Interviewer: The target is a protein adenylyltransferase, or possibly one domain of it.

Its sequence: MIYTLDEIKEKTIPIAIKYGVSSMSLFGSYARGEATDESDVDLLINKGEIKGLIDFVDFIHDLEQSLKCNVDVVTTSSHNKKFLEKICKDEVLIYGR

The starting design, an 84-residue minibinder: SDEWIERVIDRAIERGSDETKRAILEAFESLDEDGYHDPGEGRDVAIEKLLAAAGVDEDDEERLSRLFRAFVREGIREIRAALQ

What is the site like?

Designer: It centres on a target helix with a hydrophobic face made of L53, I54, F56, V57 and I60. Around it lie charged and polar residues, including K47, D58, E64 and, on a strand, D72 and T75. None of these binders has been made or tested; structures and outcomes alike are predictions.

Interviewer: Each trial is compared with the reference, the best design so far. How does the binder replacement Y36→W fare against the start?

Designer: About equally in the prediction, so the start remains the reference. In helix 3, either ring lies against target L53, F56, V57 and I60, although hydrogen bonds to target T75 and H61 disappear elsewhere. The patch seems to accept a larger aromatic without rewarding it.

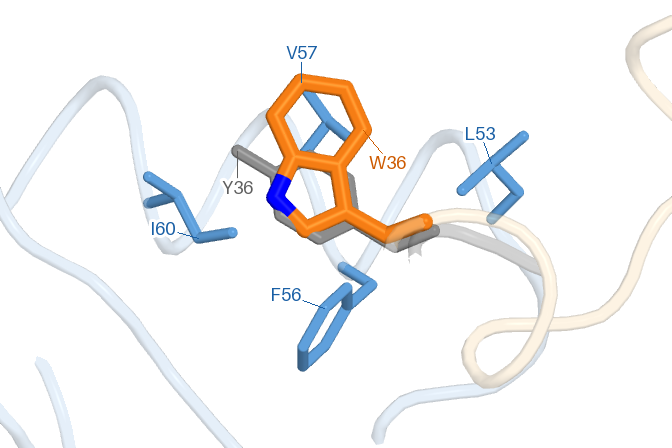
Binder Y36→W, with the old side chain gray, the new one orange, and target L53, F56, V57 and I60 blue. Throughout, dashed lines are the polar contacts of just the one model drawn; the text counts only contacts that most of the models share.

Interviewer: Is E29→D a favourable replacement?

Designer: Yes, it is predicted to be favourable and becomes the reference. Glutamate in helix 2 only rests against target I54. Aspartate keeps that contact and hydrogen-bonds to the backbone of target L53 and I54, probably because the shorter side chain positions its carboxylate better. Elsewhere, binder L25 reaches target I54 and binder E33 bonds to target S77, while some other hydrogen bonds drop out.

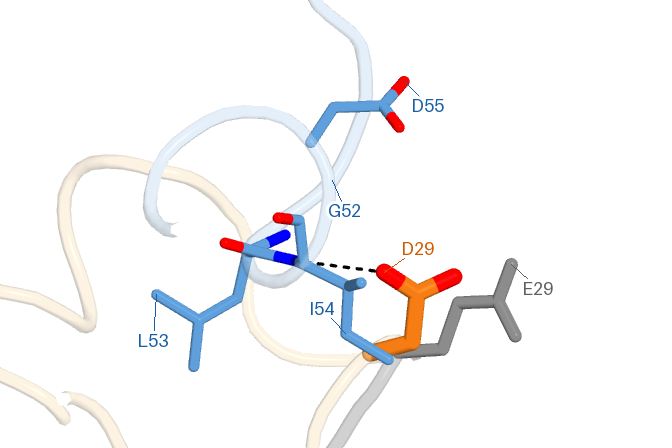
Binder E29→D beside target G52, L53, I54 and D55.

Interviewer: What's the binding verdict on D29→V?

Designer: Unfavourable: much weaker predicted binding, so D29 stays. The variant has no reliable placement on the target. Valine's side chain cannot accept hydrogen bonds from the target backbone, which plausibly removes an anchor.

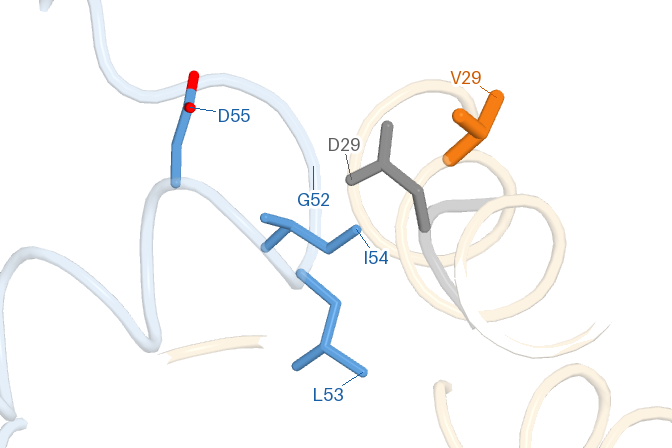
Binder D29→V, laid onto the earlier design's pose, with target G52, L53, I54 and D55.

Interviewer: How does H37→F fare against the reference?

Designer: Far worse in the prediction. Histidine in helix 3 hydrogen-bonds to target D72 and the backbone of V73, whereas the variant finds no convincing bound arrangement. Phenylalanine supplies a ring without nitrogens, so this strand appears to need a polar partner.

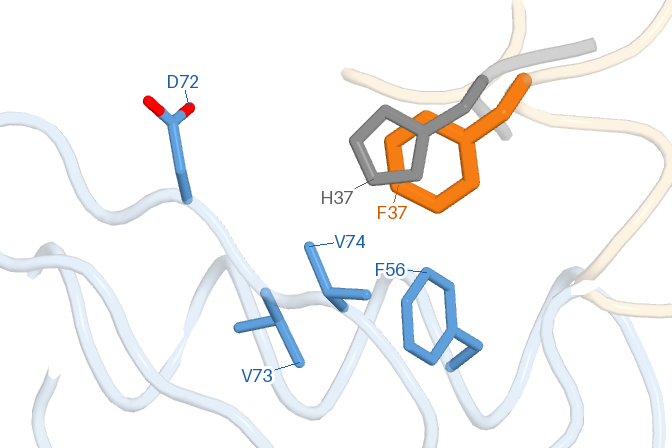
Binder H37→F near target F56, D72, V73 and V74.

Interviewer: Does R80→W favour binding?

Designer: No, it is predicted to be strongly unfavourable. Arginine in helix 5 forms a salt bridge with target D58, while tryptophan makes no lasting contact. Binder R77 takes over the pairing with D58, apparently without making up the loss, and binder E33 loses its bond to target S77.

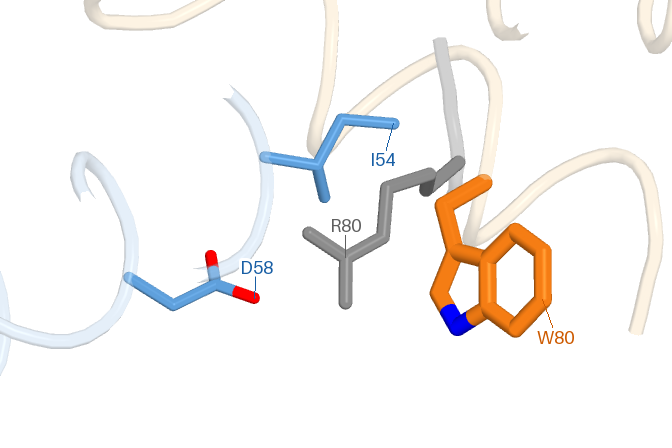
Binder R80→W with target I54 and D58.

Interviewer: What's the verdict on L31→V + D34→V?

Designer: Unfavourable: computed binding is far weaker, and the binder's position becomes uncertain. In the reference, loop residue L31 leans on target L53, and D34 in helix 3 just grazes target T75, S77, S78 and H79. Valine may be too short at the first position or too nonpolar at the second, but the trial cannot separate them.

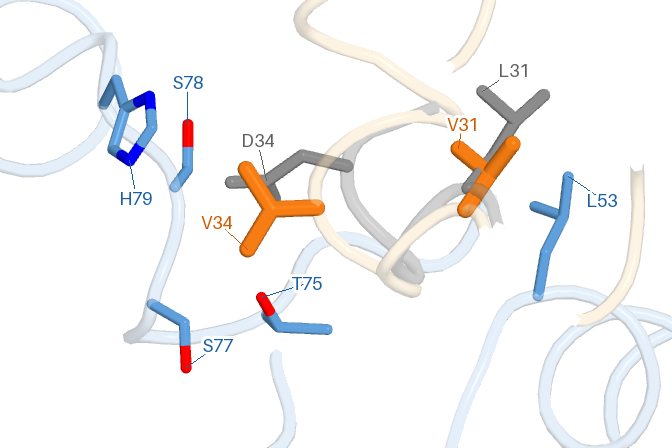
Binder L31→V + D34→V with target L53, T75, S77, S78 and H79.

Interviewer: How does D29→A fare?

Designer: Far worse, by prediction. Alanine still touches target I54, but the hydrogen bonds to the target backbone vanish, along with binder L25's contact and binder E33's bond to target S77. Together with the valine result, this suggests that nonpolar contact alone is insufficient here.

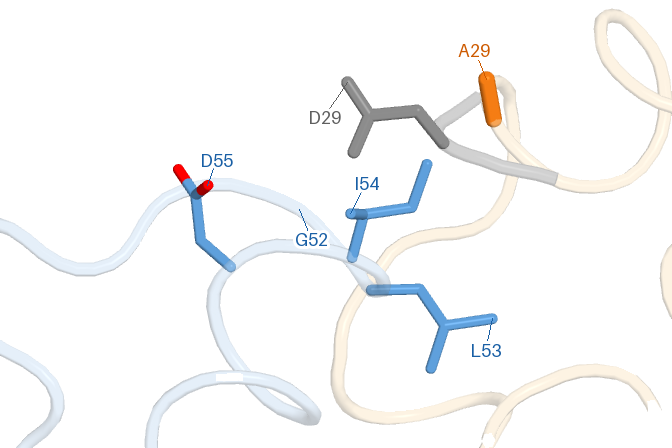
Binder D29→A beside target G52, L53, I54 and D55.

Interviewer: Is Y36→V + R73→A favourable?

Designer: No, it is modelled as strongly unfavourable, with no dependable complex. Binder Y36 covers the target's hydrophobic face, and R73 in helix 5 pairs with target E64. Valine offers much less surface and alanine has no charge, so either loss could matter.

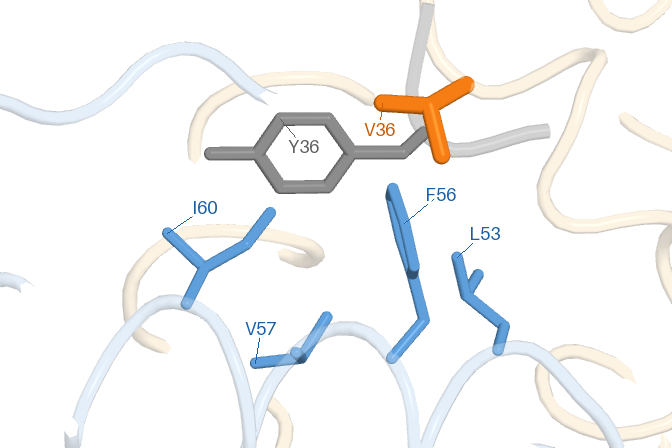
Binder Y36→V against target L53, F56, V57 and I60.

Interviewer: What's the binding verdict on F28→Y + E33→D?

Designer: Unfavourable: binding is expected to be far weaker, and no clear docking emerges. Binder F28 in helix 2 only brushes target L53. E33 in helix 3 forms a salt bridge with target K47, bonds to S77 and touches F56 and T75. Shortening it could disrupt that network, though the added hydroxyl at binder position 28 might also be responsible.

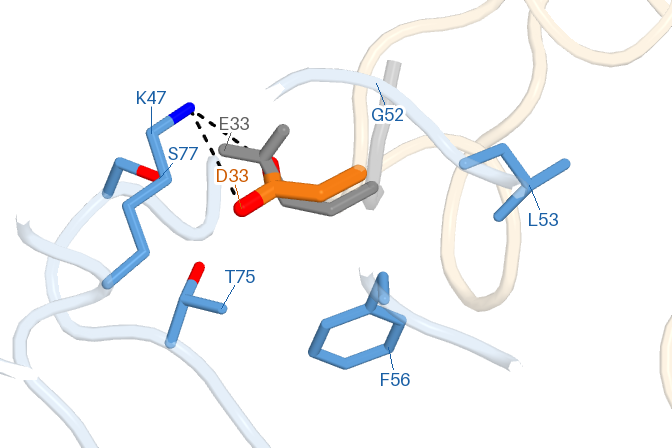
Binder E33→D among target K47, G52, L53, F56, T75 and S77.

Interviewer: How does D29→N + E33→D compare with the reference?

Designer: It is predicted to fare worse. Asparagine touches target I54 but loses the backbone hydrogen bonds, hinting that aspartate's charge matters as well as its size. Binder D33 keeps target K47 and F56 but no longer reaches T75 or S77. Neither replacement can be blamed alone.

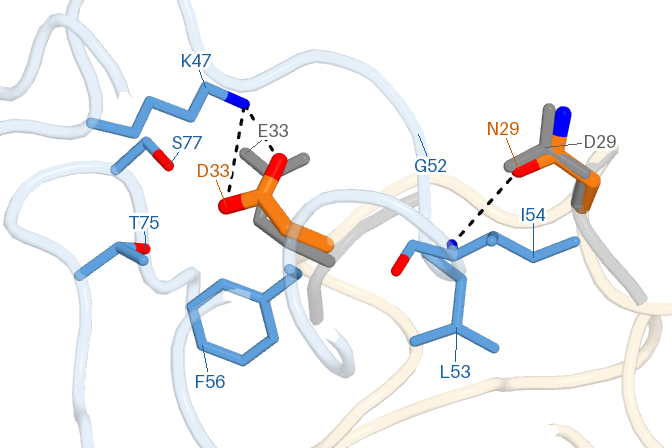
Binder D29→N + E33→D with target K47, L53, I54, F56, T75 and S77.

Interviewer: Is L31→Q + R80→K a favourable change?

Designer: No, the prediction is strongly unfavourable and leaves the binding geometry unresolved. Glutamine puts a polar group where leucine meets target L53. Lysine keeps the positive charge that pairs with target D58, but has less reach than arginine. Either could contribute.

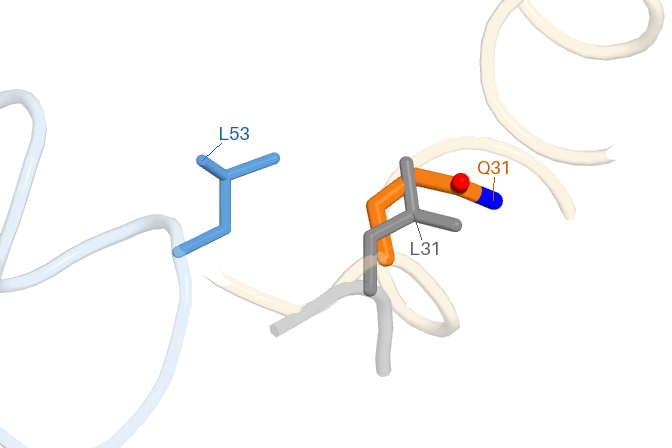
Binder L31→Q beside target L53.

Interviewer: And the verdict on F28→R + Y36→M?

Designer: Unfavourable: much weaker modelled binding, without a trustworthy structure of the complex. Methionine lacks the broad ring that lies across the target helix, and arginine brings a charge near hydrophobic target L53. Both are plausible costs, and neither is isolated.

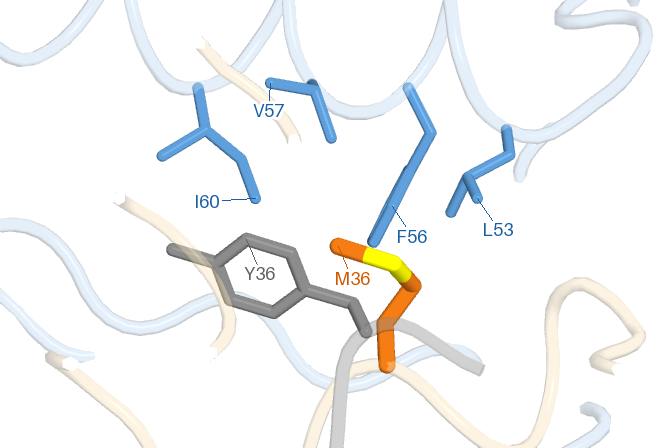
Binder Y36→M against target L53, F56, V57 and I60.

Interviewer: How does E33→P + V72→L fare?

Designer: Better in the prediction, and both join D29 in the reference. Proline gives up glutamate's polar bonds and nestles against target K51, G52 and F56. Its neighbour, binder D34, now takes up the salt bridge with target K47 and bonds to T75 and S77. In helix 5, leucine touches target L53 and V57, where the reference's valine meets only L53. The gain could come from closer packing, the rearranged polar contacts, or both.

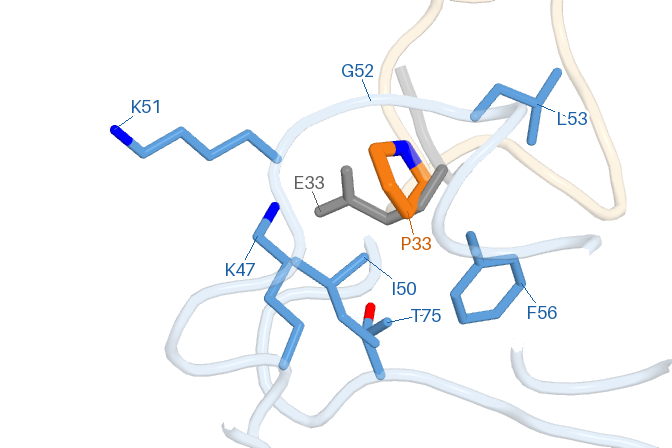
Binder E33→P among target K47, I50, K51, G52, L53, F56 and T75.

Interviewer: Does H37→S favour binding?

Designer: No, it is computed to be unfavourable. Histidine's hydrogen bond to target D72 disappears, and serine finds no stable partner. Polarity alone seems insufficient, since the side chain also has to reach the strand.

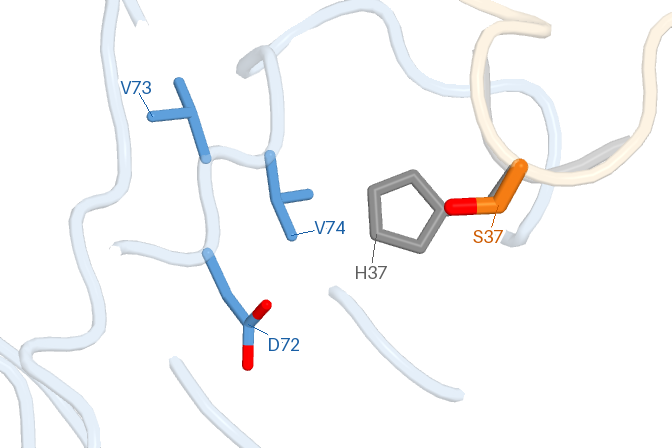
Binder H37→S near target D72, V73 and V74.

Interviewer: What's the verdict on D34→E?

Designer: Favourable: stronger predicted binding, so E34 enters the reference. Glutamate keeps the salt bridge with target K47 and the bond to T75, and still touches S77, but loses the S77 hydrogen bond and the S78 contact. Elsewhere, binder I76 gains target V57, and binder D32 loses a salt bridge with target K47. These contacts don't clearly explain the improvement.

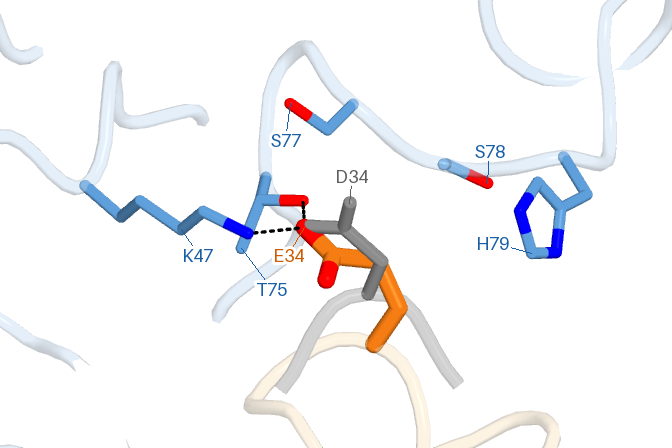
Binder D34→E with target K47, T75, S77, S78 and H79.

Interviewer: How does H37→Q + R77→F fare?

Designer: Worse, as modelled, so neither is kept. In helix 5, phenylalanine settles against target V57 and H61, where arginine has no persistent contact. Glutamine, however, loses the bond to target D72 and merely skims V73. That loss may outweigh the new packing, consistent with the other replacements of binder H37.

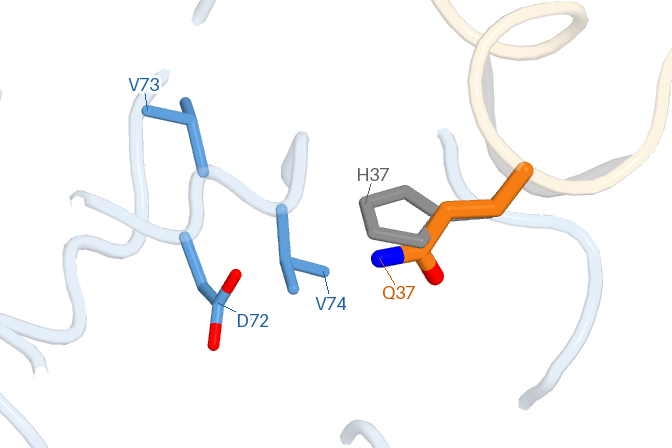
Binder H37→Q near target D72, V73 and V74.

Interviewer: Is L25→W + R73→Y favourable?

Designer: No, it is predicted to be unfavourable. Tryptophan in helix 2 touches target I54 as leucine does, while tyrosine trades the salt bridge with target E64 for contact with H61. Binder D29 also loses its bonds to the target backbone. The bulky tryptophan might displace it, but the missing salt bridge could equally explain the outcome.

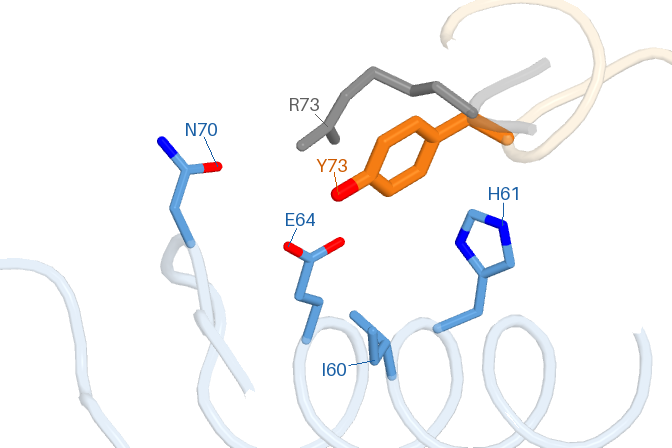
Binder R73→Y with target I60, H61, E64 and N70.

Interviewer: Which design is best overall?

Designer: The one carrying E29→D + E33→P + D34→E + V72→L. It is predicted to bind far better than the start, and its interface is modelled with confidence.

Its sequence: SDEWIERVIDRAIERGSDETKRAILEAFDSLDPEGYHDPGEGRDVAIEKLLAAAGVDEDDEERLSRLFRAFLREGIREIRAALQ

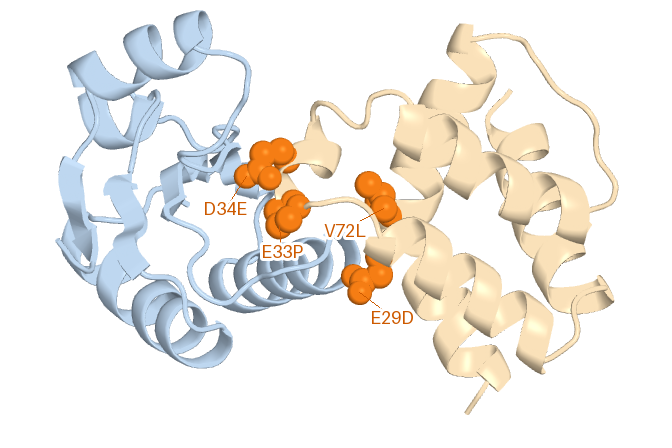
The final complex, with the target pale blue, the binder pale orange and side chains that differ from the start as orange spheres.

Interviewer: What does this target want from a binder?

Designer: The predictions favour a hydrophobic centre bordered by well-placed polar groups. At binder position 36 they favour a broad aromatic, tyrosine or tryptophan, over target L53, F56, V57 and I60. Binder L25, F28, L31, L72 and I76 complete the cover of target L53, I54 and V57. Proline suits position 33, though its benefit is seen only together with L72.

At the edges, they favour aspartate at binder position 29 for the backbone of target L53 and I54, even with the like-charged target D55 nearby. They also favour glutamate at 34 for target K47 and T75, histidine at 37 for target D72, and arginine at 80 for target D58. Arginine at 73 pairs with target E64, though its support comes only from combined replacements.

They argue against nonpolar side chains at binder positions 29 and 37, a short one at 37, and tryptophan at 80. Less certainly, they discourage removing the ring at 36 or making 31 smaller or polar. Extra hydrophobic contact appears to be a poor trade when it costs the bonds to the target backbone or to target D72.